Researcher: The target is a nuclear pore complex subunit from Bacteroidota, possibly a single domain of it.

Target sequence: MERLEIEQSEYTPYAILDKINNILELGGRSLPENAIDFFDPIIGWLLQYSKVPNPKTSFNFKMEYFNTPSSKKMLDILTIMEEIRDSGIEVIINWHYDIDDKDMIDAGKEFAELVDLKFEFICNQ

Starting minibinder: SLREEWDYYKDMIFKLGRELREVEKASKDREAFERFKAVMEARIDELWDKAEEVERELNAEEAAAQ

Here is the predicted structure of the unmutated complex.
């Protein structure tokens, strides 16, 4: 399965989706002009990955900011991760936040209430 | 205010999402739950649309104030 890499821009996050190296990561600022166009390749890749996932799957969220359309797409990503977990795979969501960003840790906790997934909240110093 | 409206829609989205999870855990009838889920997900999608619209209006107000 081919690696998908998206470079960060001022208004869009980076993505690293690499089954061979076991890296699933989304980070940076997300204010895409069209969230569907930006996230659909990511969601499509993850749907394909979910057919034959690695025995242990971790997804890293290293977001600095995300708008409302991005929140909806991130929940779609989490739903795919939940389907992988339901198939018997160990799945962990690593939610990174800066120590002074109360809104980011609160957002992660809100998402964690909507899906049956193990969240690890990782404070960046 | 637009900020209060945005807060309301966001709070409702997450509240309904949590409620859907609780009903799923308690459900004894999968078919009835799937019908309920479809109705609730449609309502949640409408709330996402409303929240997105309000956010666009907030951003436009902030841009105009600069």

Modeller: Every structure and binding effect discussed here is computed, not measured.

Researcher: The first step swaps Asp7→Arg in the binder. What happens?

Modeller: It is predicted to be advantageous. Asp7 has no lasting contact, whereas Arg7 forms a salt bridge with target Glu110, taking over from binder Lys10. Binder Arg18 also shifts from target Glu113 to Leu114. A long, positive side chain probably suits this acidic spot better than a short, negative one. The variant becomes the parent sequence, on which the next swaps are made.

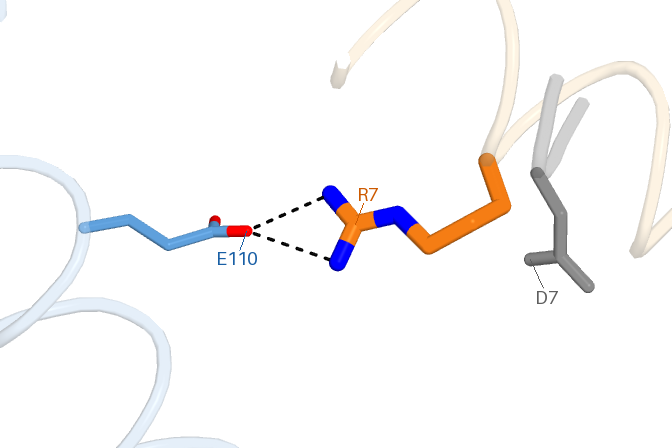
Asp7→Arg beside target Glu110, with the old side chain gray, the new one orange and the target residue blue. These views use one predicted model apiece and draw its polar contacts as dashes; only those that persist from model to model count as bonds in the text.

Researcher: What about Lys10→Leu/Arg18→Trp/Trp48→Pro/Glu55→Leu?

Modeller: That is predicted to be severely damaging, with no reliable placement of the binder. In the parent sequence, Trp48 lies against target Thr68, Ser71 and Lys72, and Glu55 hydrogen-bonds to Thr68. Leucine cannot make those bonds, and proline may distort the second helix, but no single swap can be blamed.

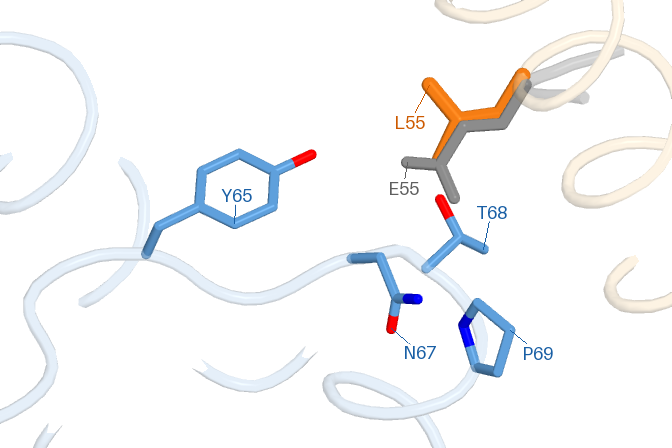
Glu55→Leu, overlaid on the parent pose, near target Tyr65, Asn67, Thr68 and Pro69.

Researcher: How does Gly17→Glu/Arg18→Phe fare?

Modeller: It comes out far behind in the prediction, and its binding position is uncertain. Gly17 grazes target Leu114 and Arg18 rests on it. A carboxylate beside that hydrophobic residue may be costly, though the rigid ring at 18 could also be responsible.

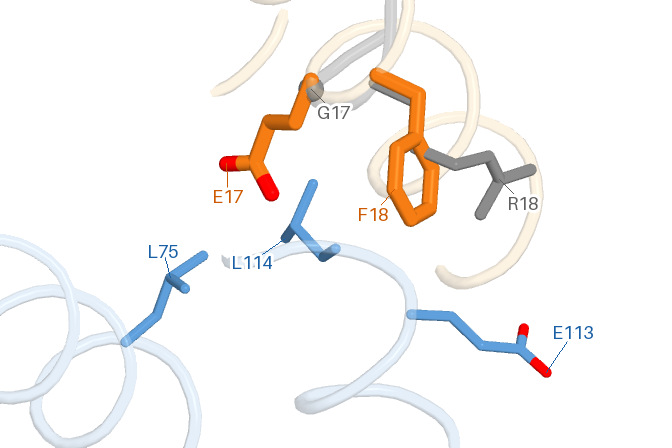
Gly17→Glu/Arg18→Phe, overlaid on the parent pose, near target Leu75, Glu113 and Leu114.

Researcher: And Trp48→Tyr alone?

Modeller: It is computed to be strongly unfavorable. Tryptophan spans target Thr68, Ser71 and Lys72, while tyrosine keeps only Lys72. Binder Phe14 also loses target Phe111, and binder Glu52 loses target Thr68, although Arg18 regains its salt bridge. Being aromatic is apparently not enough here: the broader indole seems to help seat both helices.

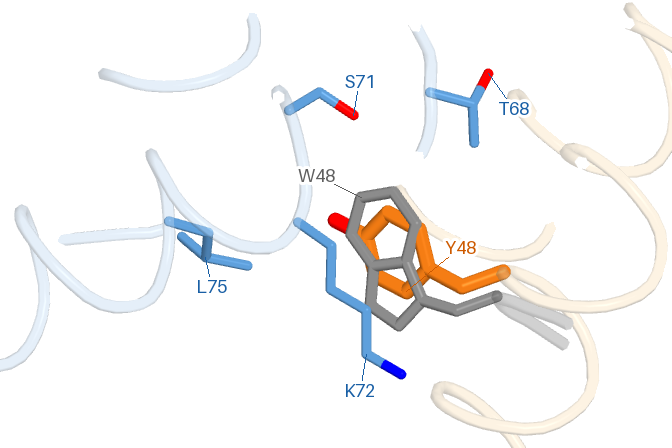
Trp48→Tyr with target Thr68, Ser71, Lys72 and Leu75.

Researcher: What does Gly17→Leu/Lys28→Ser do?

Modeller: It is expected to enhance affinity, and both swaps join the parent sequence. Leu17 settles against target Leu114, which glycine hardly reaches, while binder Trp48 loses target Ser71. Position 28, in the binder's loop, has no stable contact either way. Added hydrophobic burial at 17 is the likelier cause, but this step does not isolate it.

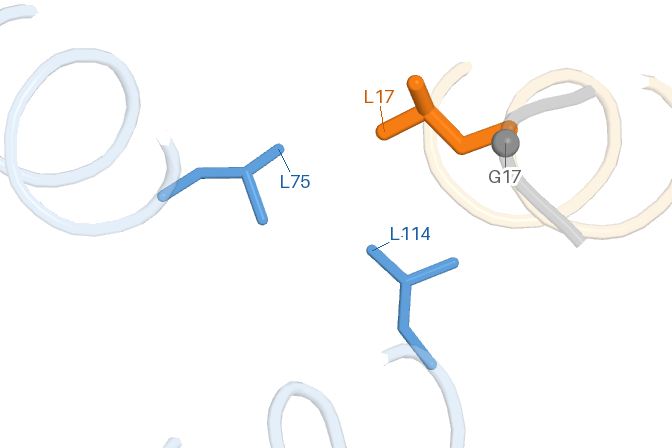
Gly17→Leu with target Leu75 and Leu114.

Researcher: Next is Arg7→Tyr/Phe14→Ala/Arg21→Gln/Ala51→Met.

Modeller: This is predicted to be highly damaging, and no dependable complex emerges. The swaps remove the charges that pair Arg7 with target Glu110 and Arg21 with target Glu82. They also delete the ring covering target Glu110, Phe111 and Leu114, and add bulk near Thr68. Any of these could contribute.

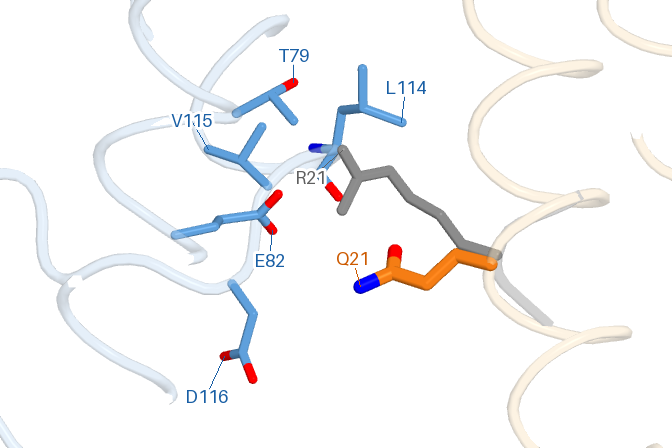
Arg21→Gln, overlaid on the parent pose, near target Glu82, Leu114 and Val115.

Researcher: What follows from Asp45→Thr/Glu55→Arg?

Modeller: The pair is expected to reduce affinity sharply, leaving the binding mode unresolved. Asp45 normally pairs with target Lys72, and Glu55 hydrogen-bonds to both the backbone and side chain of target Thr68. Neutralizing one acid and reversing the other's charge plausibly loosens the second helix's hold.

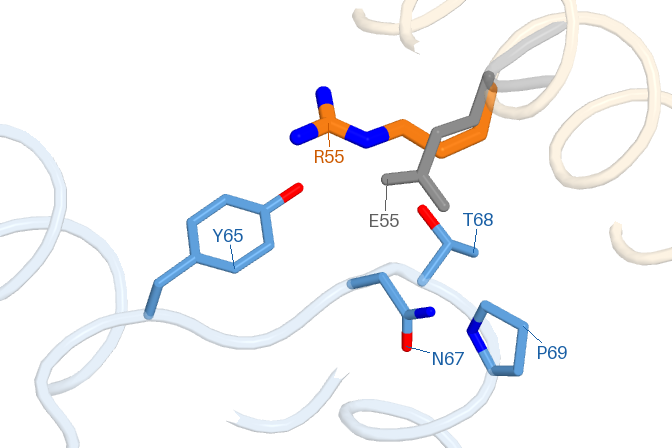
Glu55→Arg, overlaid on the parent pose, near target Asn67, Thr68 and Pro69.

Researcher: And Arg7→Leu/Trp48→Met?

Modeller: It is computed to be very unfavorable, without a trustworthy pose. Leucine cannot form a salt bridge with target Glu110, and flexible methionine lacks the flat face that tryptophan lays on target Thr68 and Lys72. Both losses probably matter, given the earlier single swaps at these positions.

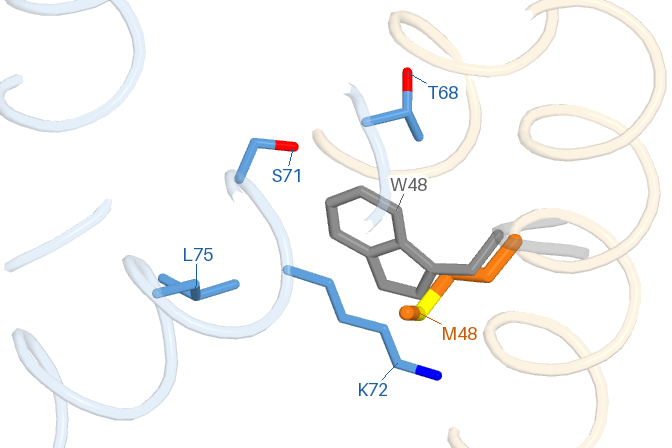
Trp48→Met, overlaid on the parent pose, near target Thr68, Ser71, Lys72 and Leu75.

Researcher: How about Arg21→Tyr/Asp45→Tyr?

Modeller: That falls far behind in the prediction, and the binder finds no clear position. The parent's salt bridges to target Glu82 and Lys72 depend on these charged side chains. Bulky, neutral rings seem a poor substitute at one or both sites.

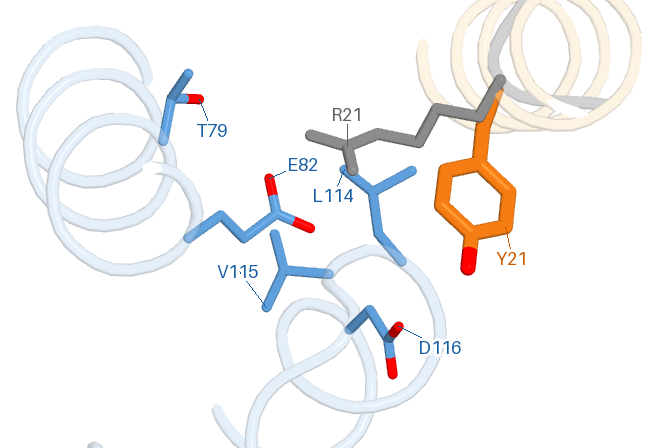
Arg21→Tyr, overlaid on the parent pose, near target Thr79, Glu82 and Leu114.

Researcher: What is the result of Leu17→Phe/Glu55→Ala?

Modeller: It is predicted to be severely damaging, again with no credible placement. Alanine cannot reproduce the hydrogen bonds from Glu55 to target Thr68. Phenylalanine stays hydrophobic but may fit target Leu114 less well than leucine. The two effects cannot be separated.

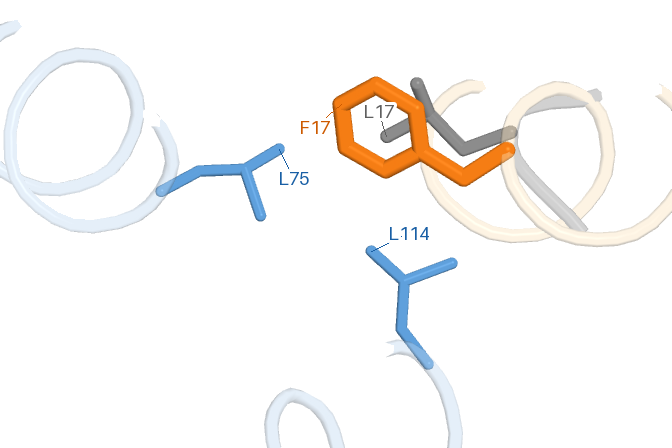
Leu17→Phe, overlaid on the parent pose, near target Leu75 and Leu114.

Researcher: And Arg7→Glu by itself?

Modeller: It is computed to be unfavorable. Glu7 makes no persistent contact, and binder Lys10 resumes the salt bridge with target Glu110. This mirrors the first step, suggesting that the lysine's bridge does not make up for having an acid in place of Arg7.

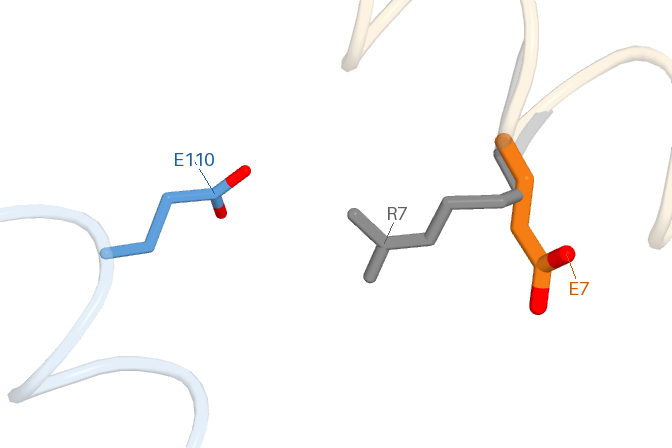
Arg7→Glu with target Glu110.

Researcher: What about Leu17→Tyr/Arg18→Asp?

Modeller: It comes out behind in the prediction. Tyr17 reaches target Leu75 as well as Leu114, but Asp18 only skims Leu114, and binder Arg21 loses its contact there. Arginine's long carbon stem can cover a hydrophobic residue, so poorer coverage of Leu114 may outweigh what the ring adds.

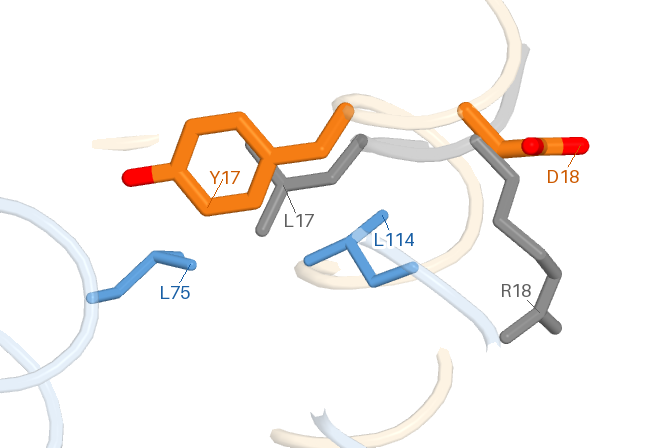
Leu17→Tyr/Arg18→Asp with target Leu75 and Leu114.

Researcher: Next is Glu5→Gln/Tyr8→Ser/Lys10→Met/Glu52→Asp.

Modeller: This is computed to be favorable, and all four swaps enter the parent sequence. Positions 5 and 8 have no sustained target contact before or after. Lys10 brushes target Ser71 and Glu110, while Met10 brushes Thr68 and Glu110. The shorter Asp52 keeps target Pro69 but gives up Thr68, and binder Trp48 regains target Ser71. These small shifts do not clearly explain the gain.

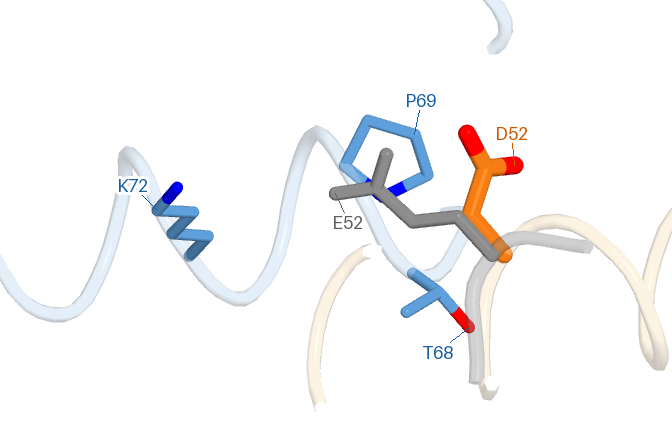
Glu52→Asp with target Thr68, Pro69 and Lys72.

Researcher: How does Arg18→Glu/Asp45→Ser do?

Modeller: It is expected to reduce affinity greatly. Position 18 has only a glancing contact with target Leu114, before and after. Ser45 merely grazes target Lys72, where aspartate forms a salt bridge, and binder Leu17 loses a contact it has in the parent with target Leu75. The missing bridge is the likelier cause, though the charge reversal at 18 may contribute.

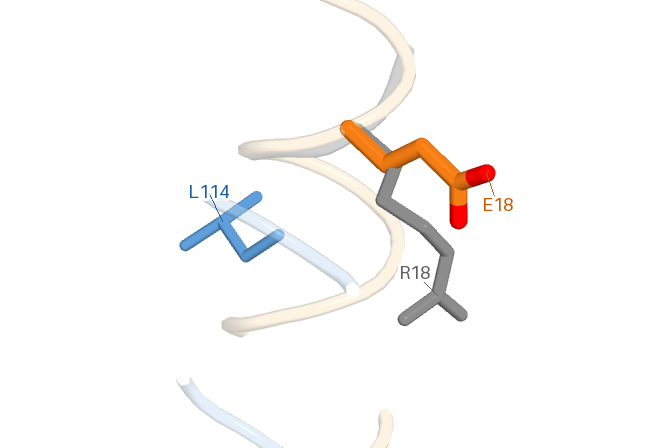
Arg18→Glu with target Leu114.

Researcher: And Met10→Trp/Asp11→Arg/Ala51→Asn/Glu55→Ile?

Modeller: That is predicted to be highly damaging, with no well-defined complex. Asp11 sits near the like charge of target Glu110, so arginine might seem suitable there. Any benefit is hidden, perhaps because isoleucine cannot replace the hydrogen bonds to target Thr68, or because larger residues at 10 and 51 crowd that threonine.

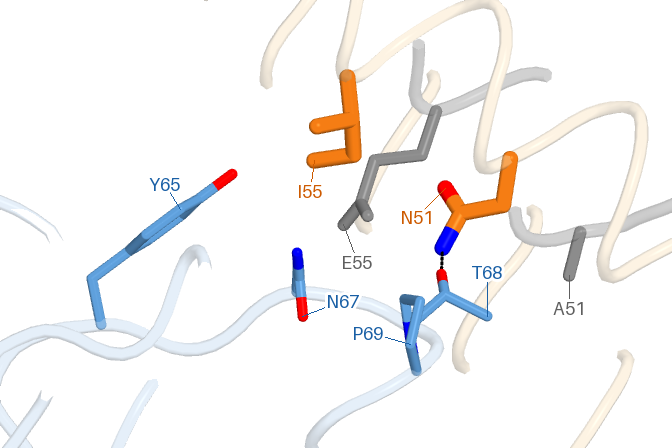
Ala51→Asn/Glu55→Ile with target Tyr65, Asn67, Thr68 and Pro69.

Researcher: What does Arg7→Tyr/Asp52→Glu give?

Modeller: It is computed to be unfavorable. Glu52 recovers contact with target Thr68 alongside Pro69, but Tyr7 gives up the bridge to target Glu110 and scarcely reaches Asp103. That fits a preference for arginine at 7, although the reversion at 52 may share the cost.

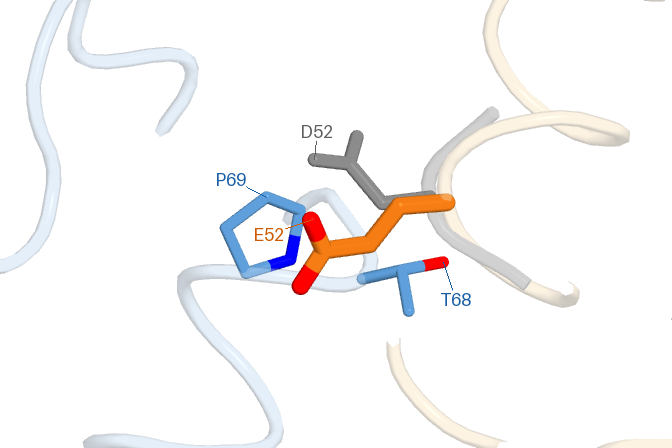
Asp52→Glu with target Thr68 and Pro69.

Researcher: What about Arg3→Trp/Arg21→Gly/Ala51→Glu/Glu55→Asp?

Modeller: It comes out far behind in the prediction, and the binder cannot be placed reliably. In the parent sequence, Arg3 pairs with target Asp103, while Arg21 pairs with target Glu82 and leans on Leu114 and Val115. Neither replacement is charged. Asp55 may also be too short to reach target Thr68, with Glu51 adding another acid nearby. Each swap's share is unknown.

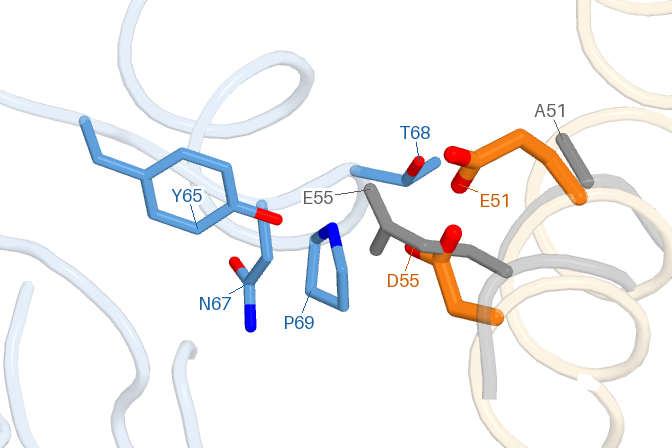
Ala51→Glu/Glu55→Asp, overlaid on the parent pose, near target Asn67, Thr68 and Pro69.

Researcher: Which design is best overall?

Modeller: The one carrying Glu5→Gln/Asp7→Arg/Tyr8→Ser/Lys10→Met/Gly17→Leu/Lys28→Ser/Glu52→Asp. It comes out far ahead of the start in the prediction, with a confidently modelled interface.

Its sequence: SLREQWRSYMDMIFKLLRELREVEKASSDREAFERFKAVMEARIDELWDKADEVERELNAEEAAAQ

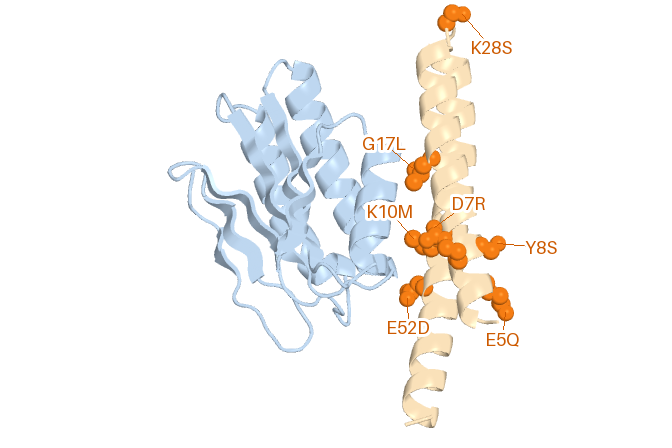
The whole final complex, with the target pale blue, the binder pale orange and the side chains that differ from the start as orange spheres.

Researcher: What does this target want from a binder?

Modeller: On the binder's first helix, the predictions favor positive charges flanking a hydrophobic center. Arg3, Arg7 and Arg21 pair with target Asp103, Glu110 and Glu82, respectively. Between them, Phe14 and Leu17 cover the target's Leu75, Phe111 and Leu114, and binder Trp6 hydrogen-bonds to target Thr68.

On the second helix, they favor an acid at 45 for target Lys72, a broad tryptophan at 48 across target Thr68, Ser71 and Lys72, and glutamate at 55 to hydrogen-bond with Thr68. Binder Asp52 rests against target Pro69.

Single swaps argue directly against an acid at 7 or tyrosine at 48. Combined swaps argue, less conclusively, against removing the charges at 21 and 45, trimming Phe14, placing an acid or aromatic ring at 17 or 18, or replacing Glu55.